# Editing a nanobody against a bacterial cupin

The target was a cupin-domain protein from Microbacteriaceae, annotated as an (S)-ureidoglycine aminohydrolase. The site comprised a group of strands and their neighbouring loops, with acidic, aromatic and small nonpolar side chains. All structures and binding outcomes described here were computed, not measured.

Target sequence: MTTFPLDQLSHLNLAAAELAPGAAPASVISGEPTAQELVLHEDPTTEIGVWEITPGSFNSSKIGVSEYMYFLSGAGTITRASGEVETIAPGAYVALPDGSRVVWDVQETTRKLYVITQTAA

Starting nanobody: QVQLVESGGGLVQPGGSLRLSCVDSRSILSLQIPNWYRQAPGKERELVAALFKRGITSYADSVKGRFTISRDNAKNTVYLQMRDLKPEDTAVYYCNLHSRHFGPLGPWGQGTQVTVSS

Backbone model:
């Protein structure tokens, strides 16, 4: 098992961490949402980081990966293809398994801690 | 923001081979998950192949064993090697890079036409 360099960013307050520009959503429904991120850990199958998105609505899908999210701040919803609605709020946990297709509706700038895992083919 | 240019399509006979290329002008390929899609006239765009980290691949059932996705990070290029082509493979082929957070990034390019016909 690979030992991760725990001294990197271990002193960082994630809610206040300085982030860098990330990829923009390609399938925007409304607004001009922009994303920033800081990758805390990455190995061949796993990424852990902090991500932030400004208000707007957009489509998102998980293809070959699953994502597990803990929200540090923000407000809005994530609507699954089934129609089920998850609330974005501080302290909320949302998981998006491989194959998920969702709509985000971000009402307030939203920051999450995330874990993304590559799913077996 | 992401700019991808597909090439290498053409007219081939059944059983033939083609190698498609997709160049990422923004040099972000190594951070993302490259994919190939195709769209036949009147049909929805469908996922054909994906290349995950550590060389793990996924293919649509209709192309397994015939198509191979690969990448050359030094050239910022993704490839789709197509062998044993069939008329049903006729489509415009598109590459895309998937963000881990959003799925497909950026607008779709023009693609490259593959036509398999006698």
């Amino acid at each position: 098992m690979t030992t991760f360099p725990l001294d990197q960013l271990s002193h960082l307050n994630l809610a206040a961490a300085e982030l860098a520009p990330g990829a923009a959503p390609a399938s925007v429904i409304s607004g001009e949402p922009t994303a920033q991120e800081l990758v805390l850990h990455e190995d061949p199958t796993t990424e852990i980081g902090v991500w932030e998105i400004t208000p707007g609505s957009f489509n998102s899908s998980k293809i070959g990966v699953s994502e597990y999210m803990y929200f540090l701040s923000g407000a809005g919803t994530i609507t699954r293809a089934s129609g089920e609605v998850e609330t974005i709020a501080p302290g909320a946990y949302v998981a998006l398994p491989d194959g998920s297709r969702v709509v985000w509706d971000v009402q307030e700038t939203t920051r999450k801690l995330y874990v993304i895992t590559q799913t077996a083919a | 923001q992401v700019q991808l240019v597909e090439s290498g399509g053409g007219l081939v006979q059944p059983g033939g081979s083609l190698r498609l290329s997709c160049v990422d002008s923004r040099s972000i390929l190594s951070l993302q998950i490259p994919n190939w899609y195709r769209q036949a006239p009147g049909k929805e765009r469908e996922l054909v192949a994906a290349l995950f980290k550590r060389g793990i691949t996924s293919y649509a059932d209709s192309v397994k064993g015939r198509f191979t996705i690969s990448r050359d990070n030094a050239k910022n290029t993704v490839y789709l090697q197509m062998r044993d082509l069939k008329p049903e493979d006729t489509a415009v082929y598109y590459c895309n890079l998937h963000s881990r957070h959003f799925g497909p990034l950026g607008p779709w390019g023009q693609g490259t036409q593959v036509t398999v016909s006698s």

The starting nanobody served as the first baseline and could not be placed reliably on the target. Residues are numbered sequentially along each chain, and every edit was made in the binder.

## 1. Q32Y

Gln32, in the binder's CDR1 loop, had no assignable contacts before this edit. With tyrosine there, predicted affinity increased, and the candidate became the baseline. A defined pose emerged, with Tyr32 packed against target Ala23 and hydrogen-bonded to the backbone of Ala24. A ring with a polar tip plausibly suited a loop whose small side chains left its backbone accessible.

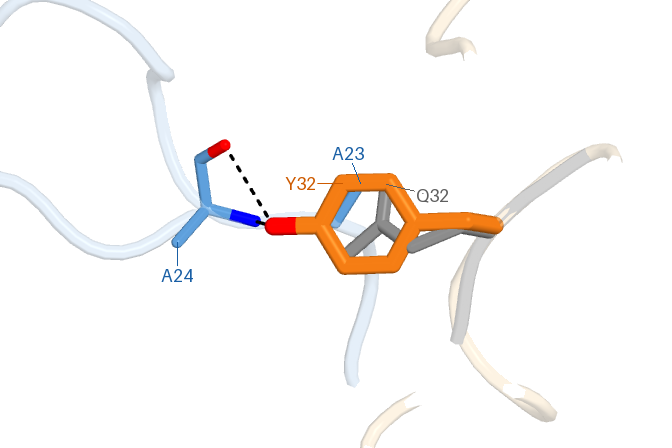
Q32Y beside target Ala23 and Ala24, with the old side chain in gray, the new one in orange and the target in blue. In every panel, a dashed line is a polar contact in that particular model; the description keeps to bonds found in a majority of the models.

## 2. Y32L/F102I

This candidate replaced Tyr32, the partner of target Ala23 and Ala24, together with Phe102 in CDR3, which lay against target Ala23, Ala24, Pro25, Ala35, Trp51 and Phe58. It ranked lower, and its pose became uncertain. Branched aliphatic side chains may have covered this surface less well than rings, but neither edit could be blamed alone.

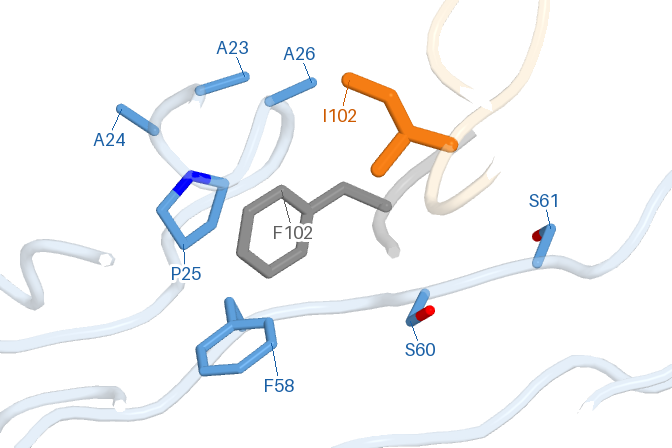
F102I amid target Ala23, Ala24, Pro25 and Phe58.

## 3. Y32K

Tyr32, with its packing and hydrogen bond to the target's alanine loop, was next changed to lysine. Predicted affinity was essentially unchanged, so tyrosine stayed. Lys32 only grazed target Ala23, and the pose shifted. Binder Phe52 gained packing on target Ile63, Gly64 and Ala120, while binder Lys53 lost its salt bridge to target Glu37. Gains and losses apparently balanced, so a ring at position 32 was not indispensable.

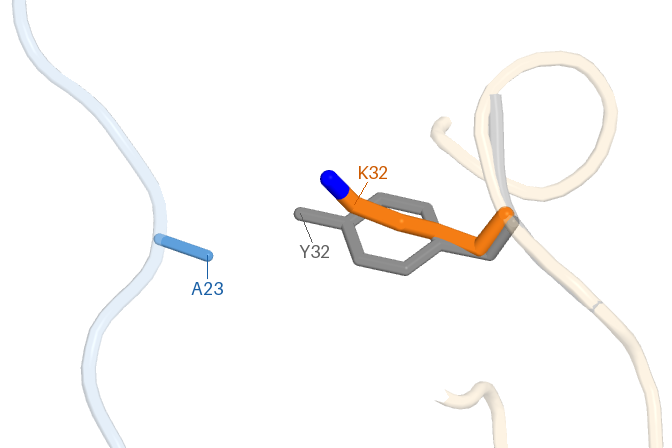
Y32K next to target Ala23.

## 4. H101W

His101 in CDR3 packed against target Trp51 and Tyr114 and hydrogen-bonded to Lys112, while its backbone bonded to target Ser60 and Lys62. Tryptophan made the modelled interaction much weaker and was rejected. No reliable pose remained, probably because the indole was too bulky for this closely surrounded position.

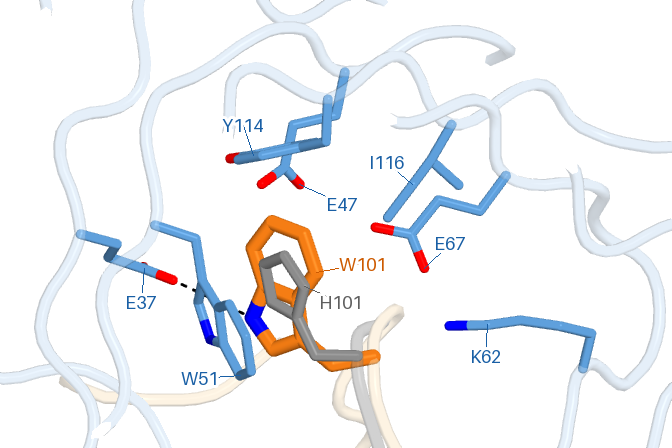
H101W among target Trp51, Lys62, Tyr114 and Ile116.

## 5. S99M

Ser99 in CDR3 made only glancing contact with target Ala23. The methionine candidate was inferior by the computed score and was set aside. Its placement was unresolved; the longer side chain may have crowded the target loop or disturbed CDR3.

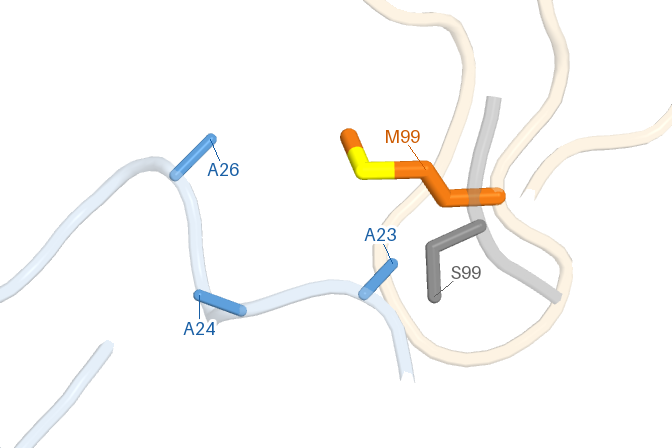
S99M near target Ala23, Ala24 and Ala26.

## 6. R54K/R100P

Arg54 in CDR2 packed on target Val39 and hydrogen-bonded to its backbone. Arg100 in CDR3 packed on target Glu47 and Ile116 and formed a salt bridge with Glu47. The double edit ranked about level with the baseline and was not kept. Lys54 packed on target Val39 and Glu42, and Pro100 still touched Ile116. Both positions preserved their main-chain hydrogen bonds, to target Glu42 and Lys62 respectively, which may explain why losing the salt bridge was tolerated.

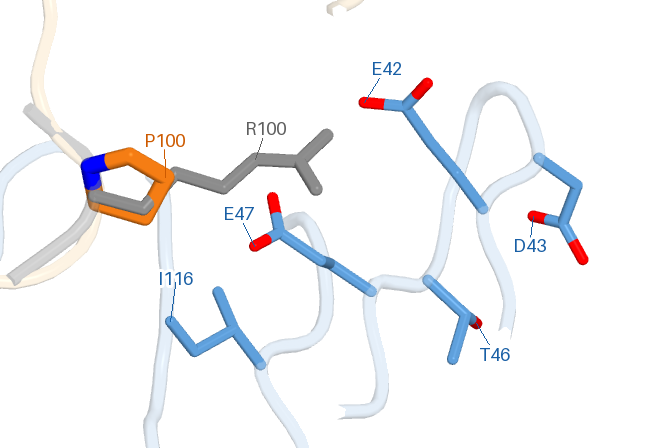
R100P near target Asp43, Glu47 and Ile116.

## 7. S58F

Ser58 in CDR2 had no persistent contact with the target. Phenylalanine left predicted affinity much the same and was not adopted. The ring found no steady partner either, although binder Arg54 gained a hydrogen bond to the backbone of target Leu40. Hydrophobic bulk seemingly offered little at this peripheral position.

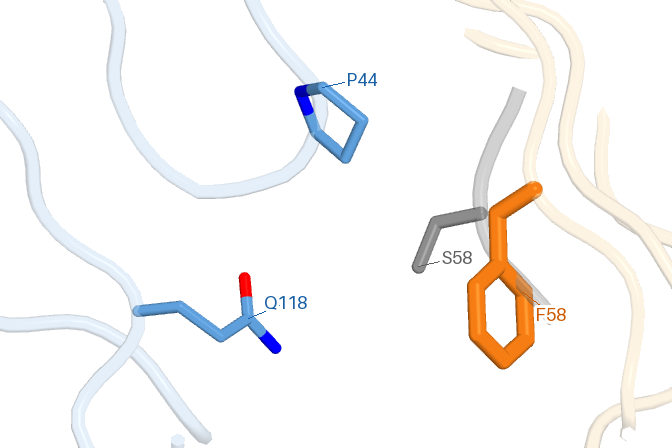
S58F with target Pro44 and Gln118.

## 8. L31R

Leu31 in CDR1 rested on target Pro21. Arginine strengthened the modelled interaction and entered the baseline. Arg31 packed on both Pro21 and Gly22 without forming a salt bridge, so its reach may have mattered more than its charge. Elsewhere, binder Arg54 and Arg100 gained hydrogen bonds to the target backbone at Leu40 and Thr46, while several CDR3 contacts disappeared, making the cause hard to localize.

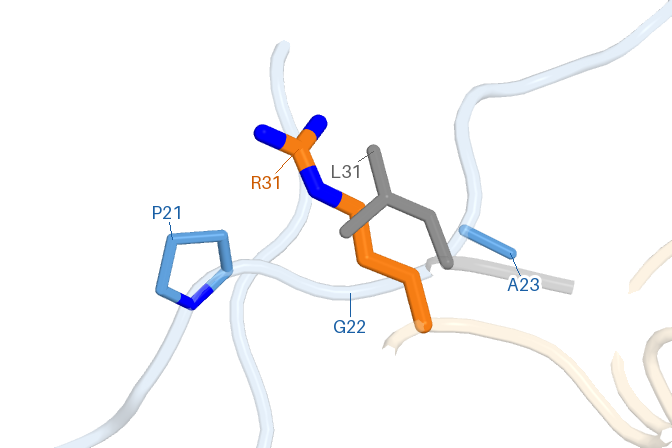
L31R alongside target Pro21, Gly22 and Ala23.

## 9. H101N

In this baseline, His101 hydrogen-bonded to target Glu37 and Lys62 and packed on Trp51, Tyr114 and Ile116. The asparagine candidate ranked about the same, and histidine was retained. Asn101 still touched target Trp51 and Tyr114 and bonded to Ser60, Lys62 and Lys112. The pose shifted, with binder Arg31 leaving the proline loop for salt bridges to target Glu37 and Glu47. A compact polar side chain appeared to fit where tryptophan had not.

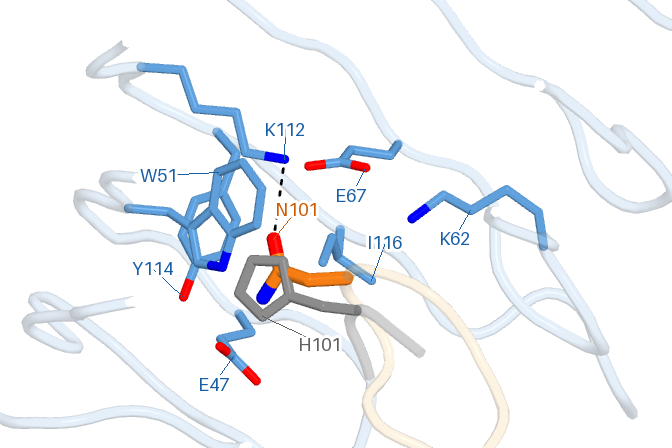
H101N among target Trp51, Lys62, Lys112 and Tyr114.

## 10. Y32P/S58N

Tyr32 contacted target Ala23 and Ala24, whereas Ser58 now brushed target Pro44. Replacing both sharply decreased predicted affinity, and the candidate was discarded. It had no dependable pose. Proline could not reproduce tyrosine's hydrogen bond and may have distorted CDR1, though its effect was not separated from that of Asn58.

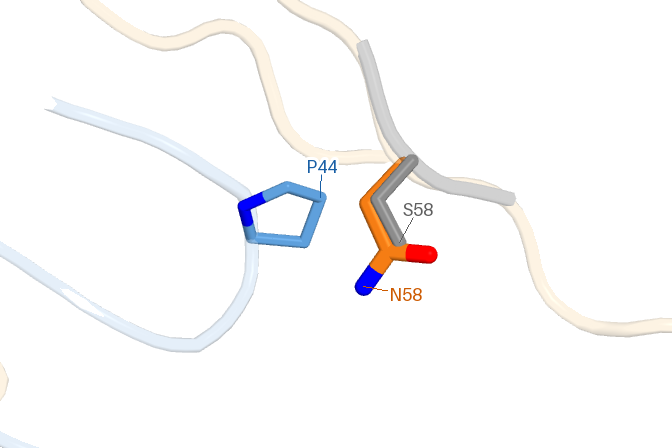
S58N near target Pro44.

## 11. S99G

Ser99, still in marginal contact with target Ala23, was changed to glycine. This candidate ranked far lower and was dropped. Again the binder could not be placed with confidence. So slight a contact did not explain the loss. Since methionine had also fared poorly, serine may have supported the shape of CDR3, with glycine too flexible and methionine too large.

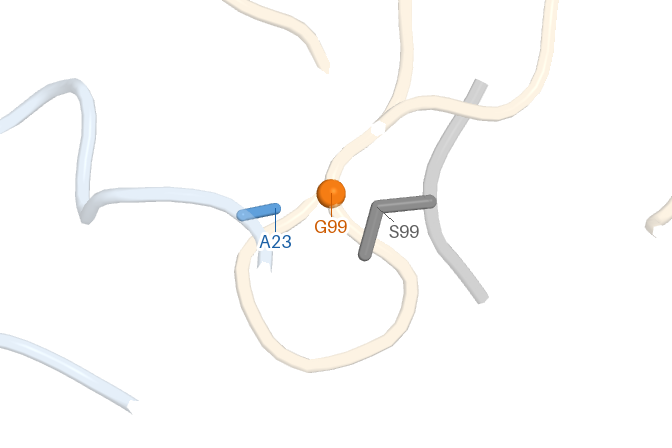
S99G beside target Ala23.

## 12. H101Q/F102Y/P104E

Three CDR3 residues changed together. His101 sat against target Glu37, Trp51, Lys62, Tyr114 and Ile116; Phe102 covered target Ala23 through Pro25 and Phe58; Pro104 had no lasting contact. The candidate was superior by the computed score and became the baseline.

Gln101 packed on target Trp51 and hydrogen-bonded to Ser60, Lys62 and Lys112. Tyr102 kept the ring's packing and added hydrogen bonds to target Trp51 and the Ala23 backbone, plus a main-chain bond with Ser61. Glu104 remained without a steady partner. The richer polar network was a plausible cause, but no single edit could be credited.

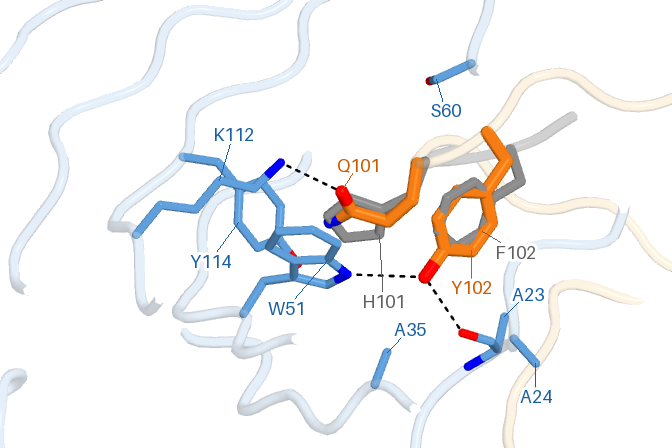
H101Q/F102Y with target Ala23, Trp51, Ser60 and Lys112.

## 13. R31I/Y32V/Y102L

Arg31 lay on target Pro21 and Gly22, Tyr32 on Ala23, and Tyr102 between the Ala23 loop and target Trp51 and Phe58. With all three made aliphatic, the modelled interaction became far weaker, and the baseline stood. Ile31 preserved its position's packing, but Val32 scarcely reached Ala23. Leu102 kept only target Pro25 and Phe58, without tyrosine's hydrogen bonds. Reduced coverage of the loop probably contributed.

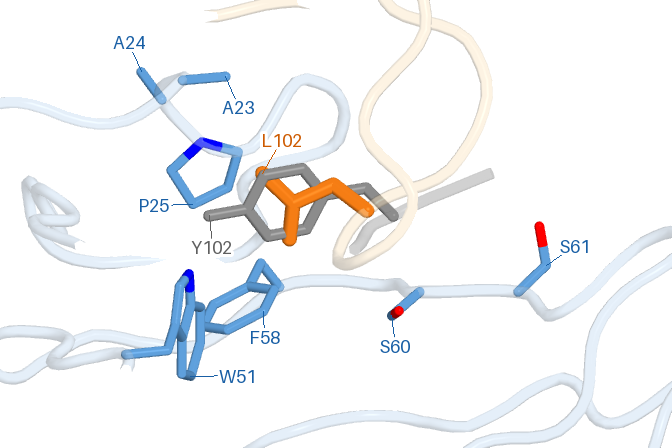
Y102L, one edit of this candidate, near target Ala23, Pro25, Trp51 and Phe58.

## 14. Y102L

Here Tyr102 alone was replaced, at the junction of target Ala23 through Pro25, Trp51, Phe58 and Ser61. Predicted affinity decreased, so tyrosine remained. Leu102 touched target Ala23 and Pro25 and made a main-chain bond to Ser60, but lost both aromatic partners. It likely lacked the breadth and hydroxyl to bridge the loop and strands. The drop was smaller than in candidate 13, suggesting that the CDR1 edits there had added to the cost.

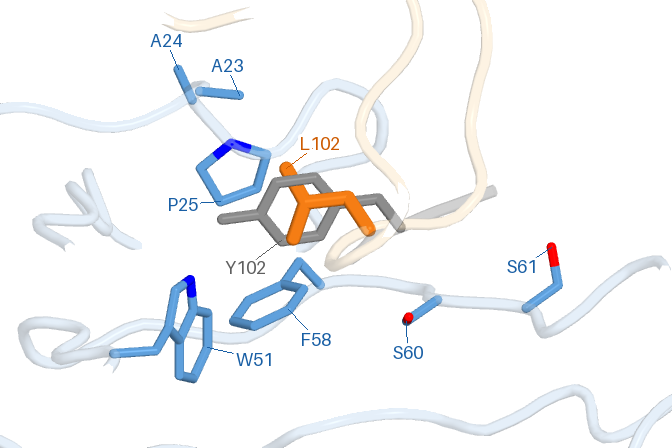
Y102L on its own, with target Ala23, Pro25, Trp51 and Ser60.

## 15. F52E

Phe52 in CDR2 packed against target Glu42 and Pro44. The glutamate candidate ranked much lower and was not carried forward. Glu52 made no stable contact, and binder Arg100 lost its bond to the target Asp43 backbone and its packing on Glu47. The edit removed a packing surface and probably introduced repulsion from target Glu42 and Asp43.

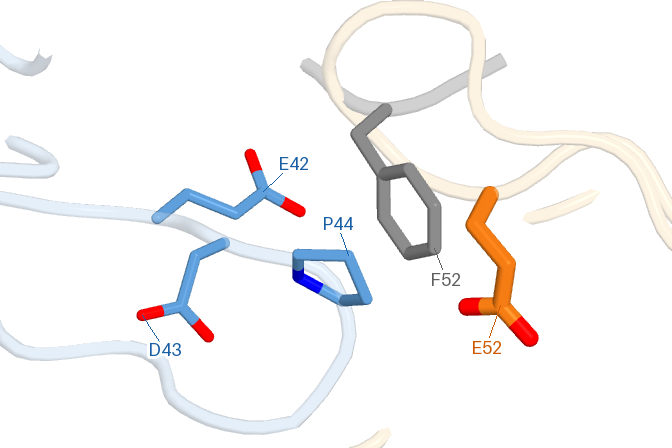
F52E facing target Glu42, Asp43 and Pro44.

## 16. P34S/G103S

Pro34 in CDR1 had no regular target partner, and Gly103 in CDR3 lightly touched target Ser61 and Ile63. With serine at both positions, predicted affinity increased, giving a new baseline. Ser103 hydrogen-bonded to the backbone of target Ser61 and Ile63 and packed on Lys62 and Ile63. Binder Arg54 also gained a salt bridge to target Asp7, and binder Ile56 packed on target Phe4. A small hydroxyl side chain seemed well matched to the accessible backbone, although Ser34, which made no steady contact, could have helped indirectly.

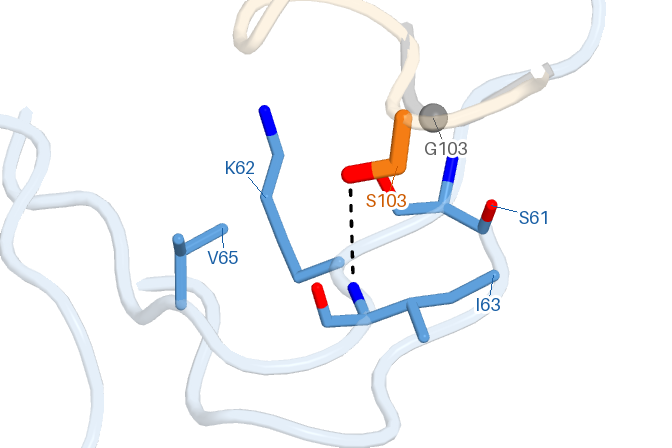
G103S beside target Ser61, Lys62, Ile63 and Val65.

## What the predictions favored

Candidate 16 was the best overall, carrying L31R/Q32Y/P34S/H101Q/F102Y/G103S/P104E. It ranked far above the starting nanobody and had a confidently modelled interface.

Final nanobody: QVQLVESGGGLVQPGGSLRLSCVDSRSILSRYISNWYRQAPGKERELVAALFKRGITSYADSVKGRFTISRDNAKNTVYLQMRDLKPEDTAVYYCNLHSRQYSELGPWGQGTQVTVSS

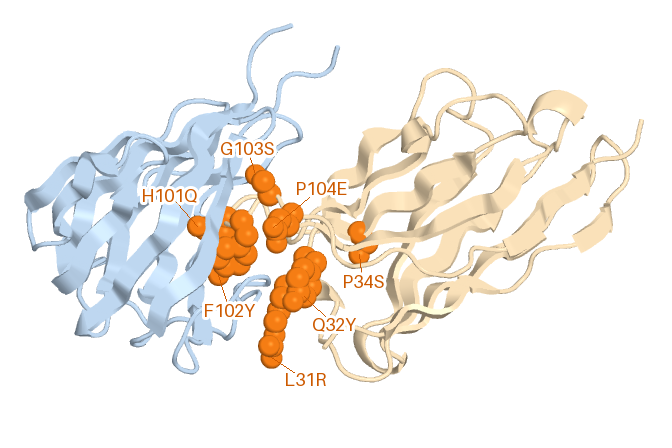
The final complex, with the target in pale blue, the binder in pale orange and side chains that differ from the start as orange spheres.

CDR3 carried the core of that interface. The predictions favored serine at binder position 99, a moderately sized polar residue at 101 near target Trp51 and Lys112, and an aromatic ring at 102 between the Ala23 loop and target Trp51 and Phe58. The best design used tyrosine there, followed by a serine at 103 that bonded to the target backbone.

On one flank, binder Arg31 and Tyr32 covered target Pro21 through Ala23. On the other, the predictions favored Phe52 against target Glu42 and Pro44. Binder Lys53, Arg54 and Arg100 paired with the target's acidic residues, although Lys53 was never varied and the Arg100 salt bridge appeared dispensable.

The predictions argued against tryptophan at binder position 101, methionine or glycine at 99, an aliphatic replacement for the ring at 102, and glutamate at 52 beside the target's acidic patch.